A tryptophan on a strand of the target, flanked by an aspartate and a nearby tyrosine, gave this site an aromatic surface with an acidic edge. The target was an MD-2-related lipid-recognition domain-containing protein from Rhipicephalinae ticks, and the binder was a nanobody. All structures and effects on binding described here were computed, not measured.

Target sequence: MTGEQDPTVQVTNVTIRNAKLGEKMTIDTAFKITEPLDADPVLYVSFARPDGTELQCPDYISHCELKLCEGTKIDELQLSREWHNKCPILAGDYTTHVSVRLLDMKSSEEFIGNGSVVVTFNIGNGGEIVDWVYFTVYVEE

Starting nanobody: QLQLVESGGGLVQAGGSMRLSCAASRNIGYYFMGWHRQAPGKQRELVAKINFVGTKYADSVKGRFTISRDNTKNTVYLQMNSLKVEDTAVYYCAAEDPVTGEEYWGQGTQVTVSS

Structure prediction before any mutation:
């Protein structure tokens, strides 16, 4: 947002693939981090419609809570590969990979559906949200 | 077009409290909302922002200021406690459309903290 100086996290690029119902969507994000993260940092992923309606977290992204350091889940290891799953995460430029299954035939709960979805990556450090980045995805039928 | 109108500013003594309101011309559940301020001779700076799940504050106001939103009233608030002379500024409400990236700004409300 104009007037915000030196945000803690900035998105510099986003590549989204397979944003289609019934597919495994992938989100590759380039970030700039402007100060070290070293107090048990966590990524909280949230999904909403543009009107602000909150959508249910898909279970296959670790219930939308991913340790950025010392995580043992496959999703956490993939996410943190560029800082080797270790803190401190130094200021710098990084990429991440997140996978989201948009529709599972075995799930009774539709969480995203087709249309526009706002995805927000909220960065926690030391038990507080220190910043967030967001992007909008159009989900095809 | 989204229109934003701030209110609640004025004169307050140091140590006092004040609540700013930002009325929007339509549903604000769509937008990421924030408060910025500009003191004389300084650049506009972020004070607080709020998304669907969390809030962020400038270090200078943490623990003293609270941003909140009431989507049923299309209003965003800034509760300011333990005010200091350095909090004196024009305070602006801002909205960002998360789909288009468009920004909307209010005209500002003056807050003056006297010692």
């Amino acid at each position: 947002m104009t007037g915000e100086q030196d945000p803690t996290v900035q998105v510099t690029n986003v590549t989204i693939r397979n944003a289609k119902l019934g597919e495994k969507m992938t989100i590759d994000t380039a970030f700039k981090i402007t100060e070290p993260l070293d107090a048990d940092p966590v990524l909280y992923v949230s999904f909403a419609r543009p009107d602000g309606t909150e959508l249910q977290c898909p279970d296959y992204i670790s219930h939308c809570e991913l340790k950025l350091c010392e995580g043992t889940k496959i999703d956490e290891l993939q996410l943190s590969r560029e800082w080797h799953n270790k803190c401190p995460i130094l200021a710098g430029d990084y990429t991440t990979h997140v996978s989201v299954r948009l529709l599972d035939m075995k799930s009774s709960e539709e969480f995203i559906g087709n249309g526009s979805v706002v995805v927000t990556f909220n960065i926690g450090n030391g038990g507080e949200i220190v910043d967030w980045v967001y992007f909008t995805v159009y989900v095809e039928e | 077009q989204l229109q934003l109108v701030e209110s609640g500013g004025g004169l307050v003594q140091a140590g006092g409290s004040m609540r700013l309101s930002c009325a929007a011309s339509r549903n604000i559940g769509y937008y990421f909302m924030g408060w910025h301020r500009q003191a004389p001779g300084k650049q506009r700076e972020l004070v607080a922002k709020i998304n669907f799940v969390g809030t962020k504050y400038a270090d200078s106001v943490k623990g003293r200021f609270t941003i909140s939103r009431d989507n049923t009233k299309n209003t965003v608030y800034l509760q300011m406690n333990s005010l200091k002379v350095e909090d004196t500024a024009v305070y602006y409400c801002a909205a960002e459309d998360p789909v288009t990236g468009e920004e909307y700004w209010g005209q500002g409300t003056q807050v003056t903290v006297s010692s």

Residues are numbered sequentially along each chain, without an antibody scheme. In the starting complex, the binder's Lys49 and Lys56 lay against that tryptophan, Trp132, and formed salt bridges with target Glu4 and Asp131. CDR1 met the target's loop at Pro50 and Asp51, while CDR3 reached its Tyr134 and N-terminus. This nanobody served as the first working design.

For binding to the target, the first candidate, G29E+E103K, was predicted to be harmful. In CDR3, Glu103 had touched target Met1 and hydrogen-bonded to Thr2, while Gly29 in CDR1 had grazed target Asp51 and Gly52. Lysine may have broken those bonds, or Asp51 may have repelled the new glutamate, but the candidate could not be placed reliably on the target.

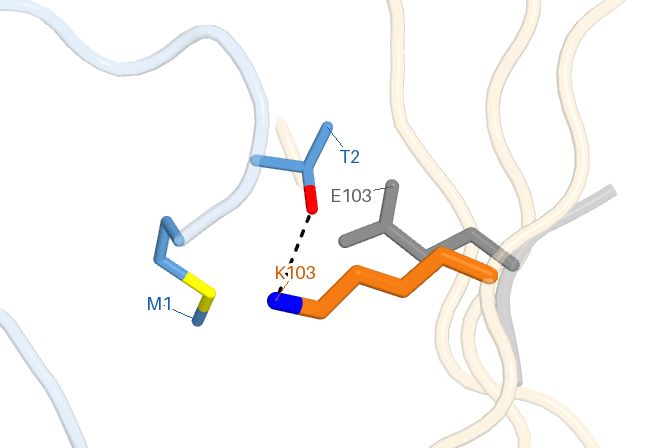
The E103K substitution is shown beside target Met1 and Thr2, with the old side chain gray, the new one orange and target residues blue. These views use one predicted model apiece and draw its polar contacts as dashes; the text goes by what most predictions agree on, which may be fewer bonds.

Our model estimated that N51G+V53W+E103M diminished binding. In CDR2, Asn51 had hydrogen-bonded to target Asn122 and rested on Trp132, and Val53 had also met Asn122. No dependable complex emerged, so the loss of either polar side chain and the bulk of tryptophan all remained possible causes.

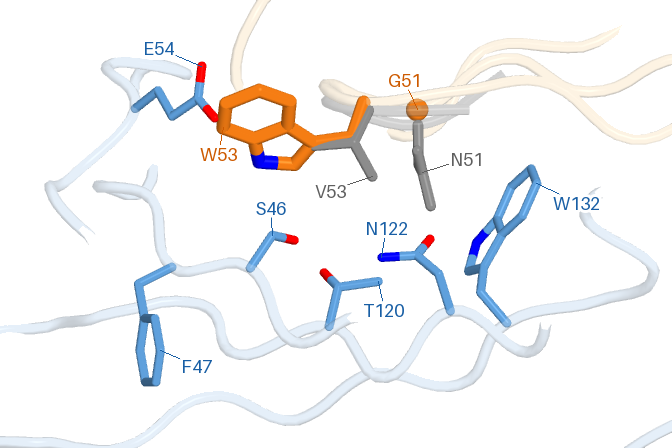
N51G+V53W is overlaid on the earlier design's pose, near target residues including Glu54, Asn122 and Trp132.

As far as predicted binding went, G29S+N51L was detrimental. Leucine resembles asparagine in size but lacks the amide with which binder Asn51 could bond to target Asn122. That loss was a plausible cause, although the binding mode was uncertain and position 29 changed too.

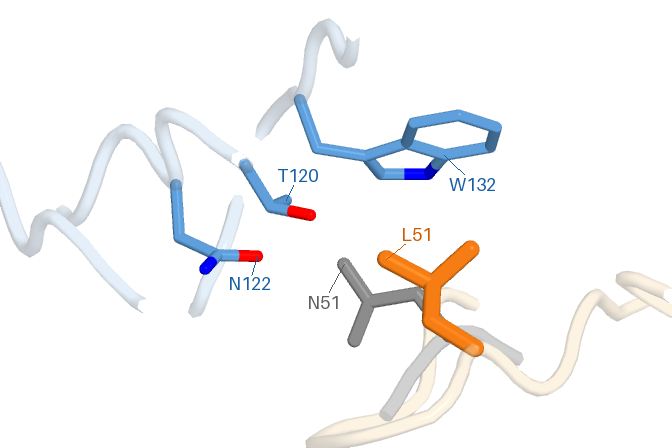
N51L is shown with target Thr120, Asn122 and Trp132.

Introduced into the starting binder, Y30V+D97H was a neutral change for modelled binding. In CDR1, the smaller Val30 kept tyrosine's contact with target Asp51 but lost Pro50. In CDR3, His97 stayed at the margin of the interface, as the aspartate had, while binder Lys56 gained a contact with target Val130. Neither substitution was kept.

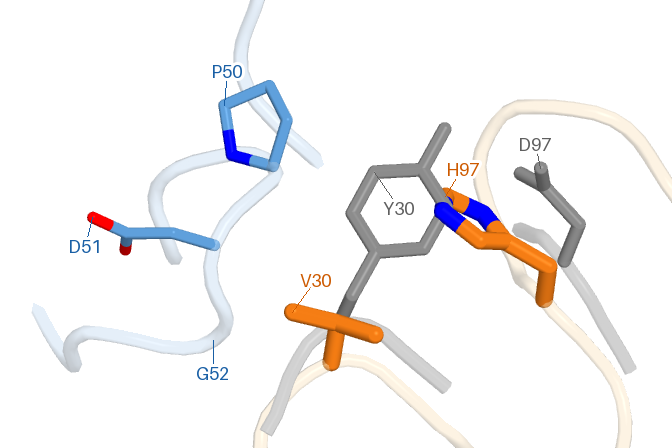
Y30V+D97H is shown with target Pro50, Asp51 and Gly52.

For binding to the target, F52Y+G54A was predicted to be highly beneficial. In CDR2, Tyr52 preserved phenylalanine's contacts with target Ala48 and Gly52, added Val118 and hydrogen-bonded to the backbone of Pro50. Binder Ala54 settled against target Ile129 and Trp132, where glycine had only brushed the tryptophan. Both appeared to improve the fit to nonpolar surface, though their shares could not be separated. This candidate became the working design.

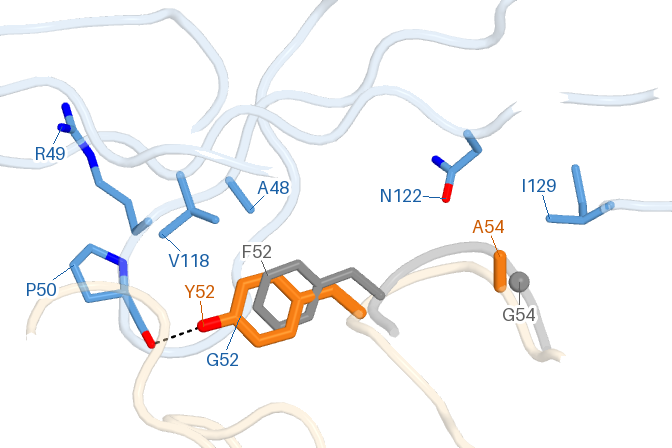
F52Y+G54A is shown among target residues including Ala48, Pro50, Val118 and Ile129.

The model estimated that Y52K+V99L+E103K sharply diminished binding. Binder Lys52 left target Ala48 and Val118, instead meeting Glu54 and bonding to the backbone of Gly52. In CDR3, Leu99 retained valine's contacts and added a backbone hydrogen bond to target Thr136, but Lys103 found no stable partner. The salt bridge from framework Lys62 to target Glu128 also disappeared. Losing the aromatic ring and the hold on the target's N-terminus probably outweighed the new bonds.

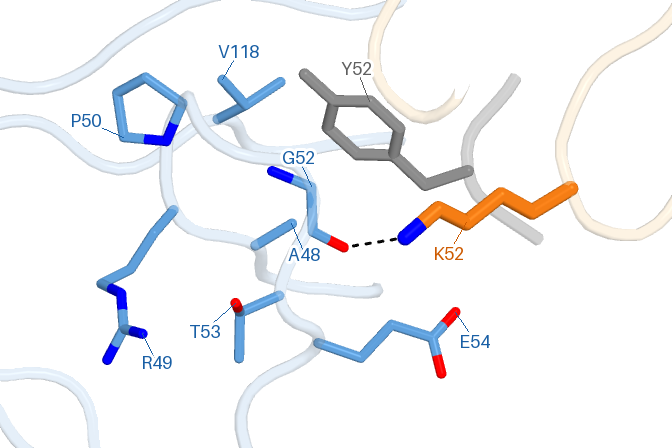
Y52K is shown among target residues including Ala48, Gly52, Glu54 and Val118.

As far as computed binding went, D97L was beneficial, and it was carried forward. Both aspartate and leucine at this CDR3 position only skimmed target Tyr134, so the contacts did not explain the gain.

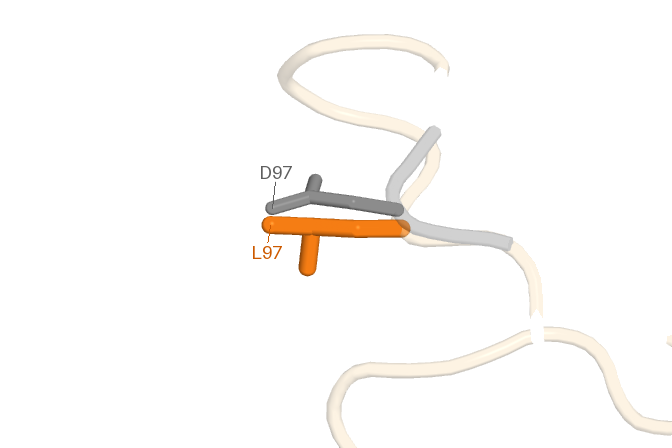
D97L is shown with no target residue near enough to be drawn.

Introduced into the new working design, K49T+I50S was a predicted setback. In CDR2, Thr49 still touched target Trp132 but could not replace lysine's salt bridges to Glu4 and Asp131, and binder Lys56 lost packing against target Val130 and Asp131. New contacts from binder Val53 evidently did not compensate. Lost charge pairing was the likely cause, although Ser50, hardly in contact with the target, might have unsettled the nanobody itself.

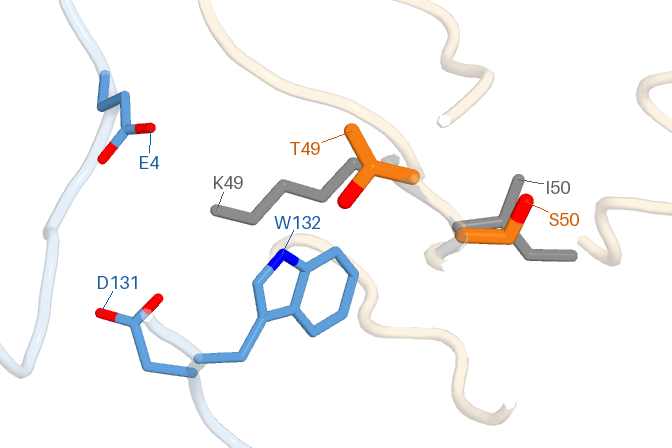
K49T+I50S is shown with target Glu4, Asp131 and Trp132.

For binding to the target, Y52I+A54G was predicted to be very harmful. Binder Ile52 touched target Glu54 in place of Ala48, Gly52 and Val118, and the hydrogen bond to Pro50 was gone. Binder Gly54 gave up the close fit to target Ile129 and Trp132. A branched hydrophobic side chain seemed a poor replacement for a flat ring, though the missing methyl group may have mattered as well.

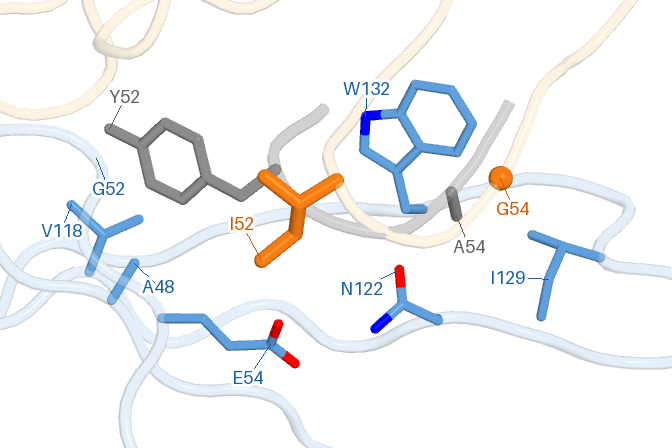
Y52I+A54G is shown among target residues including Ala48, Glu54, Ile129 and Trp132.

Our model estimated that G29S+Y30R+V99L boosted binding, and this candidate became the working design. In CDR1, Ser29 turned glycine's glancing contact into a hydrogen bond with the backbone of target Asp51, while Arg30 touched Asp51 without forming a salt bridge. Binder Leu99 lay on target Pro50 as valine had, and binder Tyr52 lost its bond to that proline's backbone. The serine's bond offered the simplest explanation, but it was not tested alone.

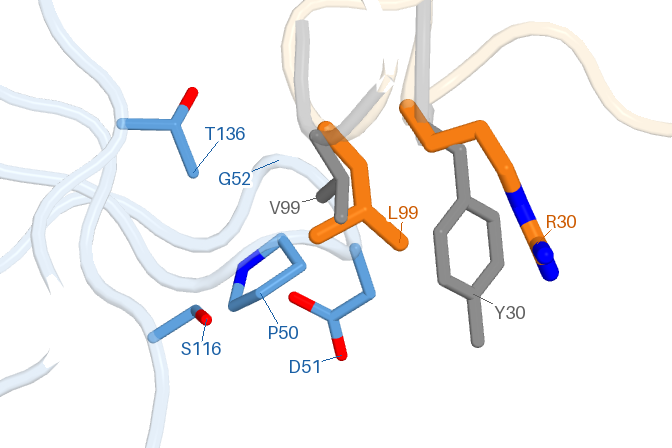
Y30R+V99L is shown among target residues including Pro50, Asp51 and Thr136.

In terms of predicted binding, S29V+M33K+L99E was detrimental. Binder Val29, lacking a hydroxyl, lost the bond to target Asp51, and binder Glu99 set a charge against the nonpolar ring of target Pro50. Lys33 in CDR1, like the methionine before it, scarcely reached target Met1, but might have disturbed the binder's own packing. Any of the three could have contributed.

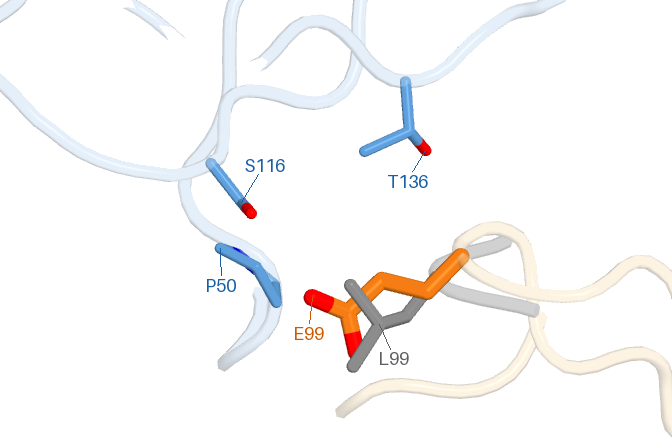
L99E is shown with target Pro50, Ser116 and Thr136.

Introduced into the working design, R30Y+Y52F+L99V was neutral for modelled binding and was not adopted. Binder Phe52 held the same contacts as tyrosine with target Ala48, Gly52 and Val118, suggesting that the ring mattered more than its hydroxyl. Binder Tyr30 regained target Pro50, and Val99 stayed against it. That both reversions were tolerated lent indirect support to a role for Ser29.

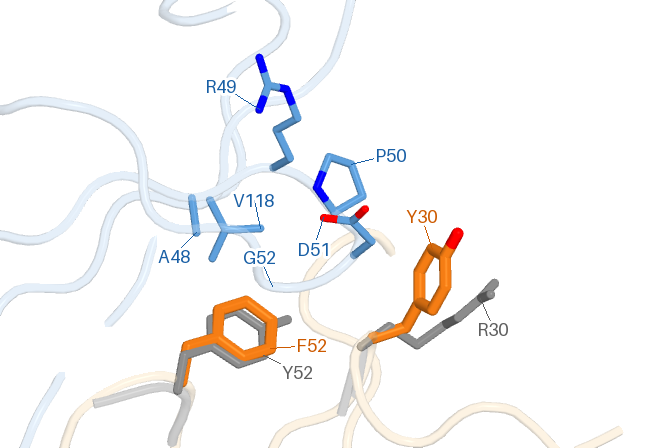
R30Y+Y52F is shown among target residues including Ala48, Pro50, Asp51 and Val118.

For binding to the target, T55N was predicted to be inconsequential, and threonine was retained. Either side chain at this CDR2 position made only faint contact with target Ile129 and Trp132, presumably leaving little to gain or lose in an exchange of small polar groups.

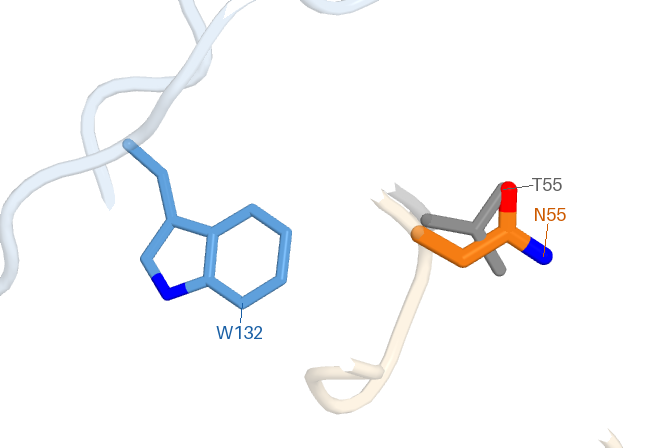
T55N is shown beside target Trp132.

The model estimated that K49Y+T55F greatly diminished binding. Binder Tyr49 lay against target Met1 and Trp132 but forfeited the salt bridges to Glu4 and Asp131, and framework Leu46 also lost contact with Glu4. Binder Phe55 remained peripheral despite its size. As with threonine at position 49, touching Trp132 apparently could not make up for the missing charge, although a cost from Phe55 was not excluded.

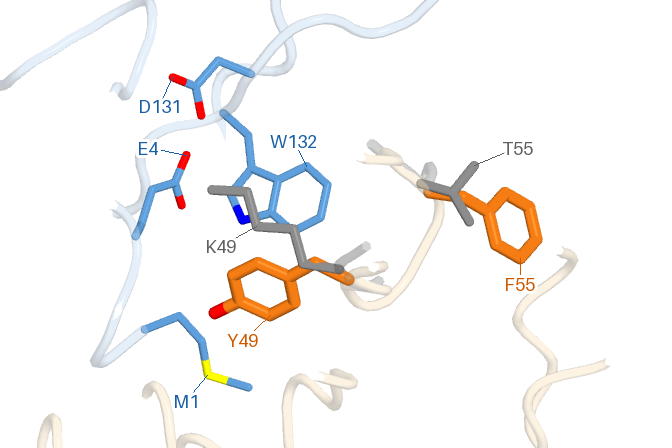
K49Y+T55F is shown with target Met1, Glu4, Asp131 and Trp132.

As far as computed binding went, R30Y+A95Y+P98Y was strongly detrimental. In CDR3, Tyr98 kept proline's contacts with target Val118, Tyr134 and Thr136 and added Pro50, whereas Tyr95 made no lasting contact where alanine had grazed target Met1. Other contacts shifted without clearly explaining the loss. Since binder Tyr30 had been tolerated before, crowding at position 95 or the loss of proline's rigidity seemed more likely.

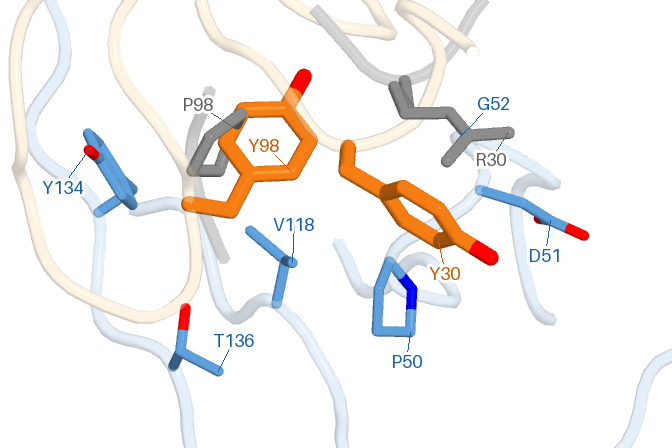
R30Y+P98Y is shown among target residues including Pro50, Val118, Tyr134 and Thr136.

The best design overall carried G29S+Y30R+F52Y+G54A+D97L+V99L. It was predicted to bind far better than the starting nanobody, through a confidently modelled interface.

Final sequence: QLQLVESGGGLVQAGGSMRLSCAASRNISRYFMGWHRQAPGKQRELVAKINYVATKYADSVKGRFTISRDNTKNTVYLQMNSLKVEDTAVYYCAAELPLTGEEYWGQGTQVTVSS

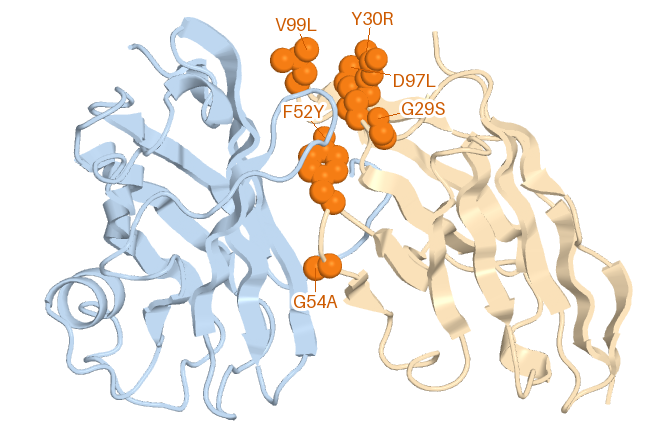
The whole final complex is shown with the target pale blue, the binder pale orange and the side chains that differ from the start as orange spheres.

The predictions favored a binder anchored through CDR2, with lysines at 49 and 56 pairing with target Glu4 and Asp131 beside Trp132, and an asparagine at 51 bonding to target Asn122. They also favored an aromatic ring at 52 against target Ala48 and Val118, and an alanine at 54 against target Ile129. Around this core, the preferred binder had Ser29 bonded to the backbone of target Asp51, Glu96 and Pro98 on target Tyr134, valine or leucine at 99 on target Pro50, and Glu103 at the target's N-terminus. Leucine was preferred to aspartate at 97, for no evident reason at the interface.

Most substitutions were tested in combination, so the warnings are less certain individually. The predictions disfavored candidates that removed the charge at binder position 49, the amide at 51, the ring at 52 or the carboxylate at 103, as well as those that put charges at 33 and 99 or bulky rings at 95 and 98.